# Reshaping an antibody Fv against a helical face of a DUF86 domain protein

The site poses a mixed chemical problem. Greasy side chains on neighbouring helices offer a surface that water covers poorly, but acidic residues sit among them and must be either paired or left in water. A binder therefore has to bury apolar surface without stranding charge. The target is the DUF86 domain-containing protein from Candidatus Woesearchaeota archaeon, and the binder is an antibody Fv. All structures and binding outcomes here are computed predictions; none has been measured.

Target sequence: MNRKNLRLIELFNRIEEHVSQAKELFSKDYKEDRIIFNALCMECFQAINSAIDLGEEILSIANIGIPITYRDIFNKLCDAGWISKEITKCISTLIYYRNVISHEYHKITFEELKDVVDKLDCLIDFLAV

Starting Fv, heavy then light chain: VH: EVQLQQSGAELVKPGASVKLSCTASGFTSTLTHFHWVKQRPEQGLEWIGRIGPASRITKYDPKFQGKATITADTSSNSAYLQLSSLTSEDTAVYYCSRDVKPNTMDYWGQGTLVTVSA VL: DIQMTQSPSSLSASLGGKVTITCKASQDVLPLLAWYQHKPGKGPRLLIHYITMLQPGIPSRFSGSGSGRDYSFSISNLEPEDIATYYCLQSLRSSTFGGGTKLEIK

The predicted pose of the binder on its target:
Amino acid sequence: MNRKNLRLIELFNRIEEHVSQAKELFSKDYKEDRIIFNALCMECFQAINSAIDLGEEILSIANIGIPITYRDIFNKLCDAGWISKEITKCISTLIYYRNVISHEYHKITFEELKDVVDKLDCLIDFLAV
Amino acid sequence: EVQLQQSGAELVKPGASVKLSCTASGFTSTLTHFHWVKQRPEQGLEWIGRIGPASRITKYDPKFQGKATITADTSSNSAYLQLSSLTSEDTAVYYCSRDVKPNTMDYWGQGTLVTVSA
Amino acid sequence: DIQMTQSPSSLSASLGGKVTITCKASQDVLPLLAWYQHKPGKGPRLLIHYITMLQPGIPSRFSGSGSGRDYSFSISNLEPEDIATYYCLQSLRSSTFGGGTKLEIK
Repeated sequence: MNRKNLRLIELFNRIEEHVSQAKELFSKDYKEDRIIFNALCMECFQAINSAIDLGEEILSIANIGIPITYRDIFNKLCDAGWISKEITKCISTLIYYRNVISHEYHKITFEELKDVVDKLDCLIDFLAV
Repeated sequence: EVQLQQSGAELVKPGASVKLSCTASGFTSTLTHFHWVKQRPEQGLEWIGRIGPASRITKYDPKFQGKATITADTSSNSAYLQLSSLTSEDTAVYYCSRDVKPNTMDYWGQGTLVTVSA
Repeated sequence: DIQMTQSPSSLSASLGGKVTITCKASQDVLPLLAWYQHKPGKGPRLLIHYITMLQPGIPSRFSGSGSGRDYSFSISNLEPEDIATYYCLQSLRSSTFGGGTKLEIK
């Protein structure tokens, strides 16, 4: 097993684990429990960050180019035919939410957080490349 | 207990269409893709395509573009395979399968025999 | 379009022996390579995913290896229940099965 493949498997597993944990926490009383709410936000944040890391790894392996922004990672993958426009748009929205969580954590609404959890399936679709 | 239950055997005429179903039970939290796989008599497995049941994003092997249509119903935890313009080449066993992790096809249905005969 | 060439197409071996099956991909499939066992009248069974990772409940006498375009699958200490057809599967962007290997025990 070469180092490239081990790194990719690590990122696949990390994304799967964070998405799974986010969905589990979402099924609990996160609206009533601040600890559960904070954990849910963190799992969503880490799922998205791990997807960004995977996207950068794929760009490097495929020699597609150096991205300017996190969104540019996925635009370049889409242009190269690795992911669909639908997946790209969905992940772009997740990156927006990732920024909200990181900077204005207390201002994400329950409706927005539901939208994040629903869109985490795009990261699972991304793993299917 | 996780199970995939497929619809029963079909006997159909050339030129017709058929719609096969697959229902998942025992899954609680980690829904990923449904896949459809074809096996002709005395031949190997052929991947037809997949669908993300929540996203409804589909992907097909190019050989099945225009032949196969995959749909899903999240409320019933089911996926469907429609085959159009049937010929004798469509006589096969059709399997559904389900990922636990992406691209793993961990669970499989029992298969549905489709026989296309004049 | 990724092609998978699996060999041999059939194989005969003795109980307690070891067999090795190979798959060659037309391009690098990263770690997205799995091995399946298929017996008549049943759905296929996942044995190994991500090239080397055994599924829960699969005996350690099954193993997988490889990288890039070249992959191998082995069964040691062959048992009668290992009579089956075996397939590799690549899952980069789409999925493609190898042609299969029928294993017989003589």

Numbering is sequential along each chain shown, not an antibody scheme. Binder residues carry the prefix H: or L:, and target residues carry none. In the starting model, the light chain covers the apolar patch of L8, I9 and F12 with L:L30, L:P31, L:L32 and L:Y50. The heavy chain sits over E16, I124, D125 and the end of the last helix, L127 and A128. This design is the first template; each variant is compared with the current template, which is replaced only when a variant improves on it.

## L:L30→A + L:I51→A + L:S91→P

Two of these changes trim apolar side chains: L:L30 in CDR-L1 packs against L8 and W82, and L:I51 in CDR-L2 against M1. The third stiffens CDR-L3 at L:S91, which makes only slight contact with A128. The variant scores far below the template in the predictions, and the template stays. The model no longer places the complex reliably, so no new contacts can be read. Lost apolar surface may contribute, but the three changes cannot be separated.

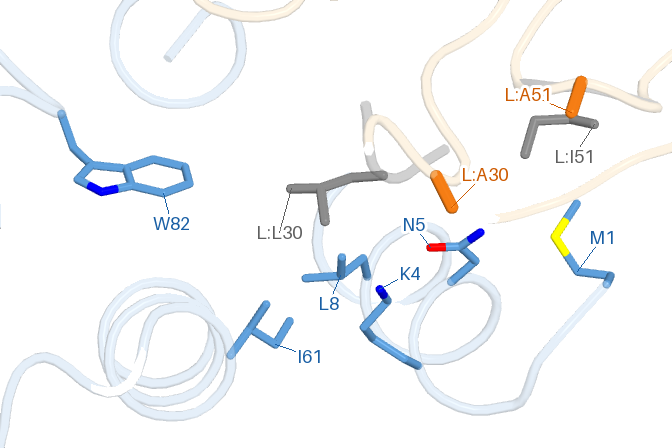
Old side chains in gray, new ones in orange and target residues in blue: L:L30→A and L:I51→A laid onto the earlier pose, near M1, L8, I61 and W82. In every panel, a dashed line is a polar contact in that particular model; the text follows the consensus of the predictions, so the two can differ.

## L:P31→K

L:P31, in CDR-L1, nestles among N5, L8, I9 and F12. This single change puts a long, positively charged side chain there. It is expected to reduce affinity severely, so the template is retained. The predicted complex loses its definition and offers no dependable contacts for the lysine. A likely reason is that a charge is costly to bury among L8, I9 and F12.

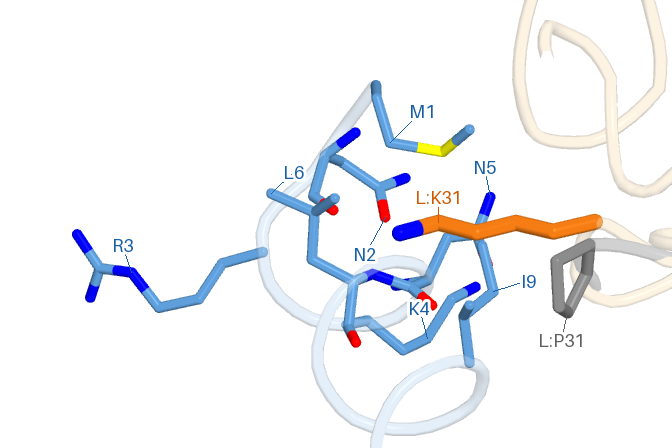
L:P31→K laid onto the earlier pose, with N5, L6 and I9 of the target.

## L:L30→S + L:L32→H + L:T52→F

In CDR-L1, L:L30 lies against L8 and W82, and L:L32 against F12; both become more polar. In CDR-L2, L:T52 touches M1 and becomes a large aromatic. Together the changes are predicted to be strongly deleterious, and the template is unchanged. Again the model gives no trustworthy arrangement to inspect. Polar groups facing an apolar patch are a plausible cause, though the bulkier L:F52 could equally be at fault.

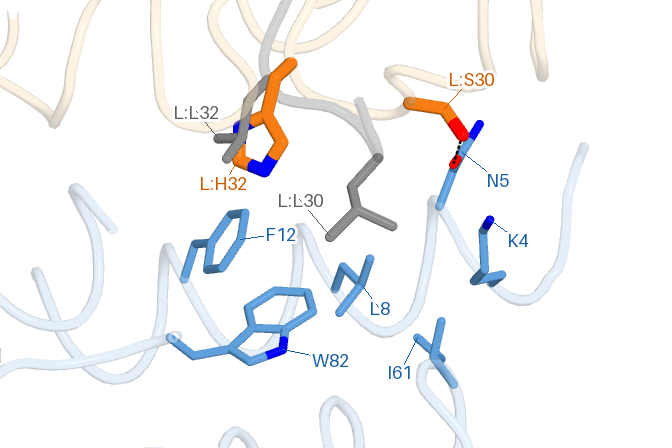
L:L30→S and L:L32→H beside L8, F12, I61 and W82.

## H:T32→R + H:G52→N + H:D106→G

H:T32, in CDR-H1, packs against I124. H:G52 in CDR-H2 and H:D106 in CDR-H3 have no steady contact with the target. The variant scores plainly above the template and becomes the new one, carrying all three changes. H:N52 now hydrogen-bonds to D125 and packs against it, while H:R32 lies loosely near E16. There are costs: H:H33 gives up its hydrogen bond to D125, and L:P31 and L:Y50 both leave F12. The polar and positive groups added beside acidic residues probably help, but no change can be credited alone, and H:G106 still touches nothing.

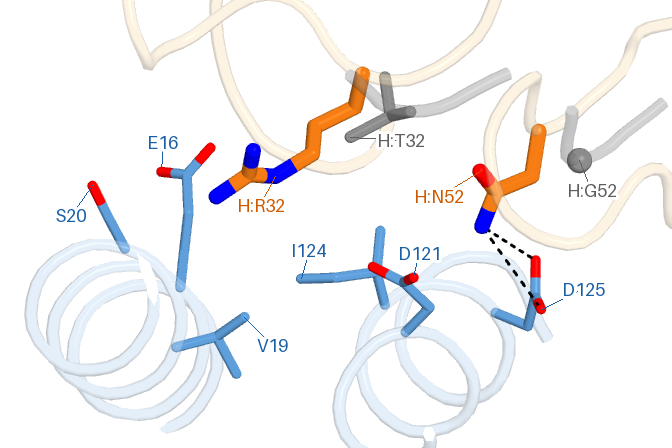
H:T32→R and H:G52→N around E16, D121, I124 and D125.

## H:R32→W + H:P102→M + L:P31→H

Here H:R32 has its loose contact with E16, H:P102 in CDR-H3 packs against F12, E16 and L127, and L:P31 covers N5, L8 and I9. The replacements are an aromatic, a flexible apolar chain and a polar ring. Affinity is expected to fall sharply, and the template holds. No well-defined interface survives in the model. Losing the positive charge near E16 and placing a polar ring on the apolar patch are both possible causes, which this combination cannot tell apart.

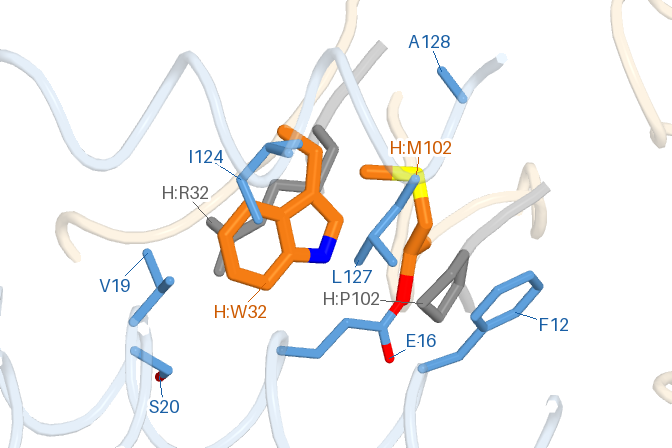
H:R32→W and H:P102→M near F12, E16, I124 and L127.

## L:L30→P

L:L30 now packs against L8 and I61, and this variant changes it alone. The swap is predicted to be highly deleterious; the template keeps its leucine. L:P30 only grazes N5 and L8. Elsewhere, H:I57 no longer packs against E86, and L:D28 loses its salt bridge with K4. Proline is apolar too, so polarity is not the issue; its smaller, more rigid side chain probably fills the space less well.

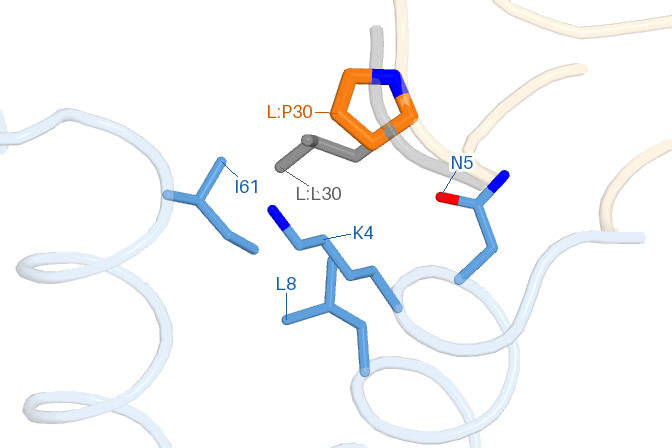
L:L30→P with K4, N5, L8 and I61.

## L:P31→F

L:P31 rests on N5, L8 and I9, and phenylalanine offers a larger apolar surface at the same place. The change is predicted to be neutral, and the template is not replaced. L:F31 keeps all three contacts and adds F12, while L:L32 lets go of F12. H:I57 also gains I87, and the backbone of L:L30 gains a hydrogen bond to N5. The apolar character is preserved, and the contact with F12 appears to be traded between neighbours rather than added.

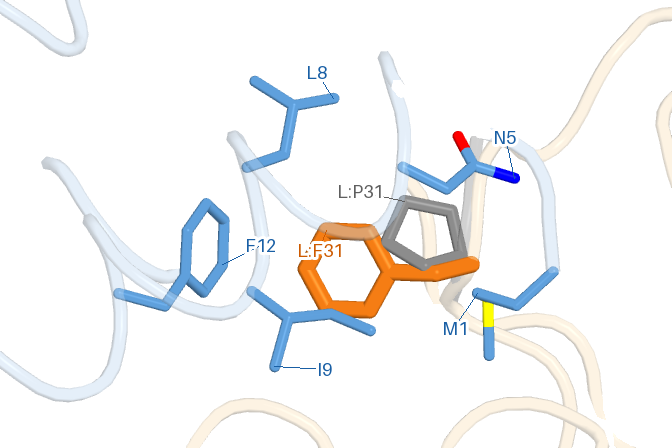
L:P31→F against N5, L8, I9 and F12.

## L:D28→S + L:L32→Y + L:Y50→D

L:D28 forms a salt bridge with K4, L:L32 packs against F12, and L:Y50 in CDR-L2 packs against I9. The variant removes one acid, adds a hydroxyl-bearing ring and puts a new acid where a tyrosine was. It falls far below the template by prediction and is not carried forward. The modelled pose is too uncertain to show what replaces the old contacts. Loss of the pairing with K4 and a negative charge close to I9 would both be unfavourable, but their shares are unknown.

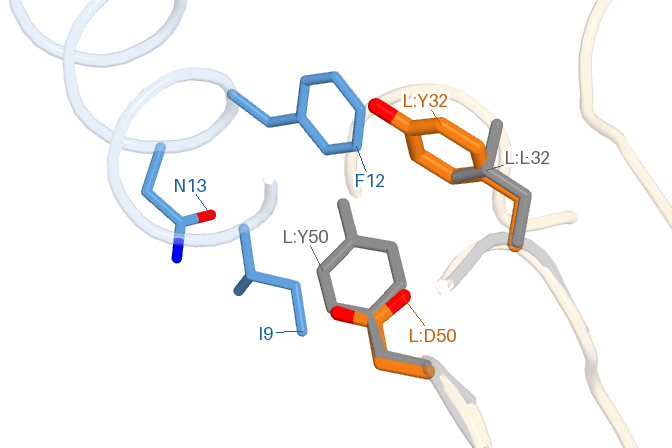
L:L32→Y and L:Y50→D laid onto the earlier pose, facing I9, F12 and N13.

## H:A54→G

H:A54, in CDR-H2, packs lightly against D121; glycine removes its methyl group. The variant is expected to enhance affinity, a plain gain, so H:G54 enters the template. The contact with D121 shrinks to almost nothing. Contacts alone therefore do not explain the benefit.

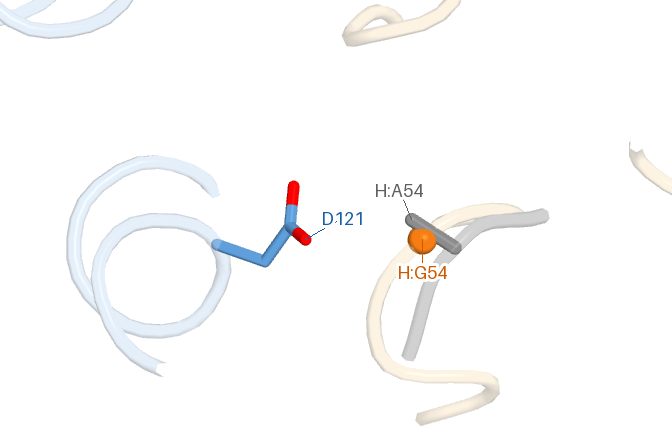
H:A54→G beside D121.

## H:R32→G + H:R50→K + L:L30→E

In the current template, H:R32 forms a salt bridge with E16, H:R50 in CDR-H2 hydrogen-bonds to the backbone of A128, and L:L30 packs against L8. The changes erase the first side chain, swap the second for another positive one and make the third acidic. Affinity is predicted to drop heavily, and the template stands. The complex is not modelled with any certainty. A lost salt bridge and a negative charge facing L8 both fit the result, without being separable.

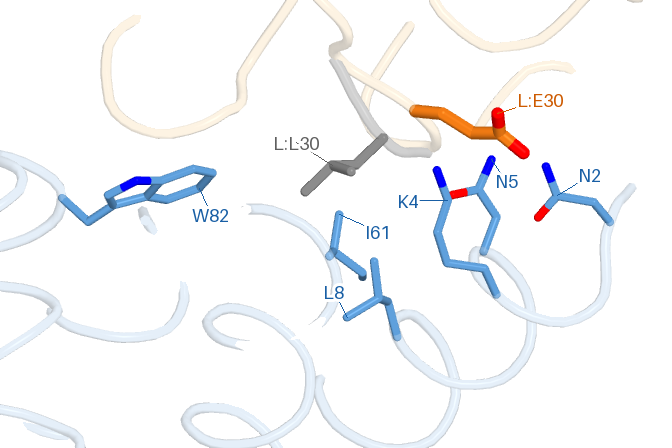
L:L30→E laid onto the earlier pose, near K4, L8, I61 and W82.

## H:I57→S + H:N103→D

H:I57, in CDR-H2, packs against E86 and D125, and H:N103, in CDR-H3, hydrogen-bonds to the backbone of L127. The variant scores far below the template, which remains in place. H:S57 hardly meets D125, while H:D103 packs against A128 without the former hydrogen bond. H:R50 also loses its bond to the backbone of A128, and H:P102 leaves F12, though L:Y50 regains it. Less apolar surface and a missing hydrogen bond are the probable reasons, in unknown proportion.

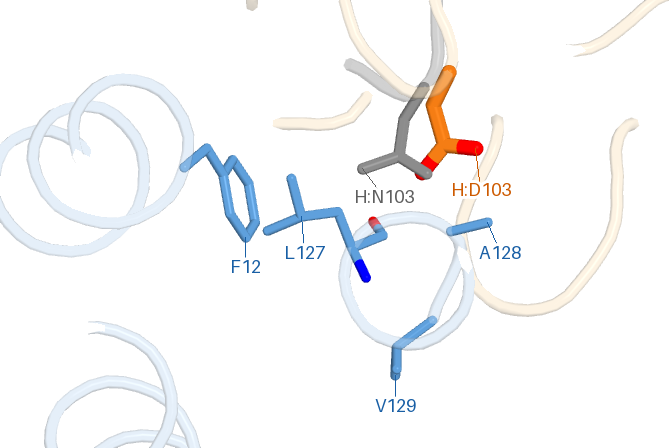
H:N103→D near F12, L127, A128 and V129.

## H:L31→I + H:V100→A

H:L31, in CDR-H1, packs against V19, S20 and K23; H:V100, in CDR-H3, has no steady target contact. The pair is predicted to be beneficial, again plainly, and both changes join the template. H:I31 keeps its three contacts and adds I124, while H:A100 remains clear of the target. The extra apolar contact may account for the gain, but a contribution from H:A100 cannot be excluded.

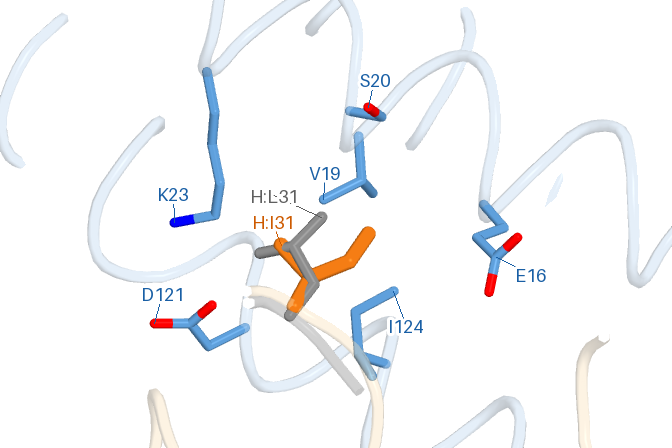
H:L31→I among V19, S20, K23 and I124.

## H:R32→I + H:I57→L

H:R32 both packs against E16 and forms a salt bridge with it, and H:I57 packs against E86 and D125. One change removes a charge; the other merely rearranges an aliphatic side chain. The model expects a large loss of affinity, so neither is kept. H:I32 has no steady contact, while H:L57 holds D125 and exchanges E86 for I87. The unpaired E16 is the likelier cause, although the leucine is not cleared.

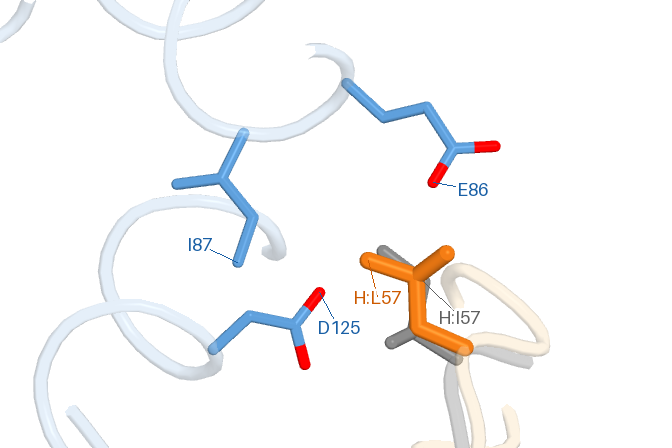
H:I57→L with E86, I87 and D125.

## L:Y50→K

L:Y50 packs against I9, and this single change replaces its aromatic ring with a flexible, charged chain. The result is strongly deleterious by prediction, and the tyrosine stays. L:K50 still touches I9, and H:H33 even gains a hydrogen bond to D125. However, H:R32 no longer packs against E16, and H:P102 loses F12. The lysine seems a poor substitute for an aromatic ring beside apolar residues, even though the direct contact survives.

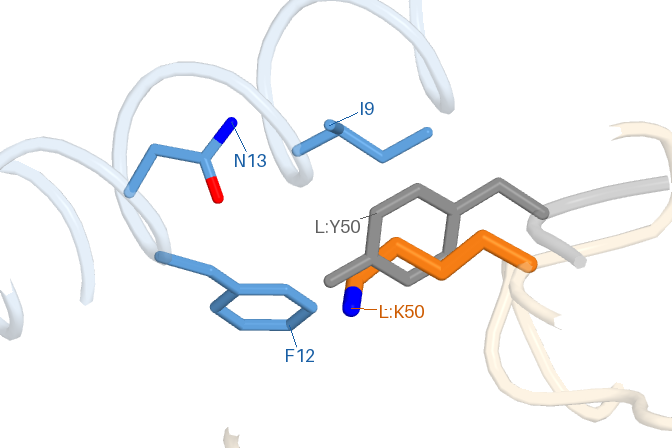
L:Y50→K facing I9, F12 and N13.

## L:L32→G + L:I51→Q

L:L32 packs against F12, and L:I51 against M1. Glycine removes the first side chain, and glutamine makes the second polar. Predicted affinity ends far below that of the template, which is left as it was. L:G32 has no steady contact; L:Q51 keeps M1 and gains a hydrogen bond to N5. H:I31 also loses V19. The uncovered F12 is a reasonable explanation, since the new hydrogen bond evidently does not compensate.

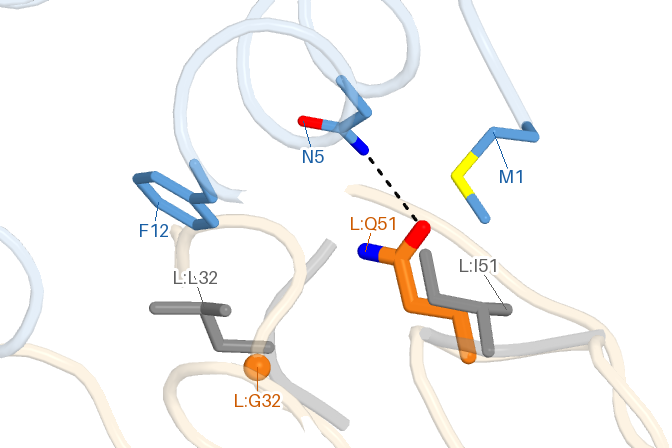
L:L32→G and L:I51→Q by M1, N5 and F12.

## The final design

The best design is the template carrying H:L31→I, H:T32→R, H:G52→N, H:A54→G, H:V100→A and H:D106→G. It is predicted to bind far better than the starting Fv, with a confidently modelled interface.

Final Fv, heavy then light chain: VH: EVQLQQSGAELVKPGASVKLSCTASGFTSTIRHFHWVKQRPEQGLEWIGRINPGSRITKYDPKFQGKATITADTSSNSAYLQLSSLTSEDTAVYYCSRDAKPNTMGYWGQGTLVTVSA VL: DIQMTQSPSSLSASLGGKVTITCKASQDVLPLLAWYQHKPGKGPRLLIHYITMLQPGIPSRFSGSGSGRDYSFSISNLEPEDIATYYCLQSLRSSTFGGGTKLEIK

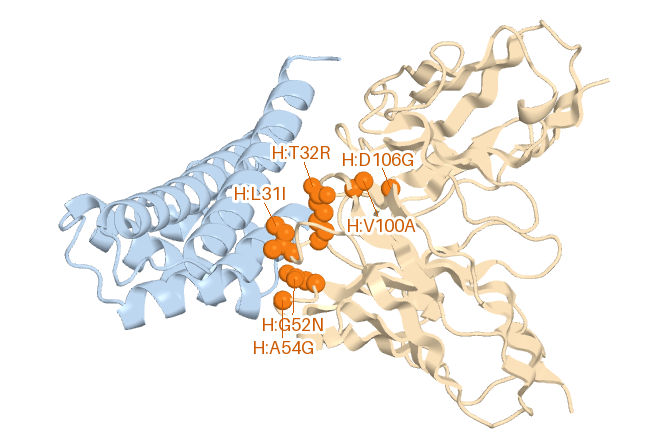
The whole final complex, with the target in pale blue, the binder in pale orange and the side chains that differ from the start as orange spheres.

## What this target wants from a binder

The predictions favor an apolar light-chain surface over L8, I9 and F12. The clearest evidence comes from single changes. Position L:31 tolerates proline or phenylalanine but not lysine; L:30 wants its leucine, since even apolar proline fails; and L:50 wants tyrosine rather than lysine. Leucine at L:32 and isoleucine at L:51 are also best kept, though their replacements were only tried in company.

On the heavy chain, the acidic residues call for partners. Arginine at H:32 pairs with E16, and every variant that removes it scores far lower, always alongside other changes. Asparagine at H:52 bonds to D125 and, in the final model, to the backbone of D121. Isoleucine at H:31 suits the strip formed by V19, S20, K23 and I124, and glycine is preferred at H:54 for reasons the contacts do not reveal. H:I57 and H:N103 are worth preserving, with the caution that neither was tested alone.

What to avoid is charge on the apolar patch, shortened side chains over L8 and F12, and an unpaired E16. A surviving contact or a new hydrogen bond is not enough by itself: several variants keep or gain one and are still predicted to bind much less well.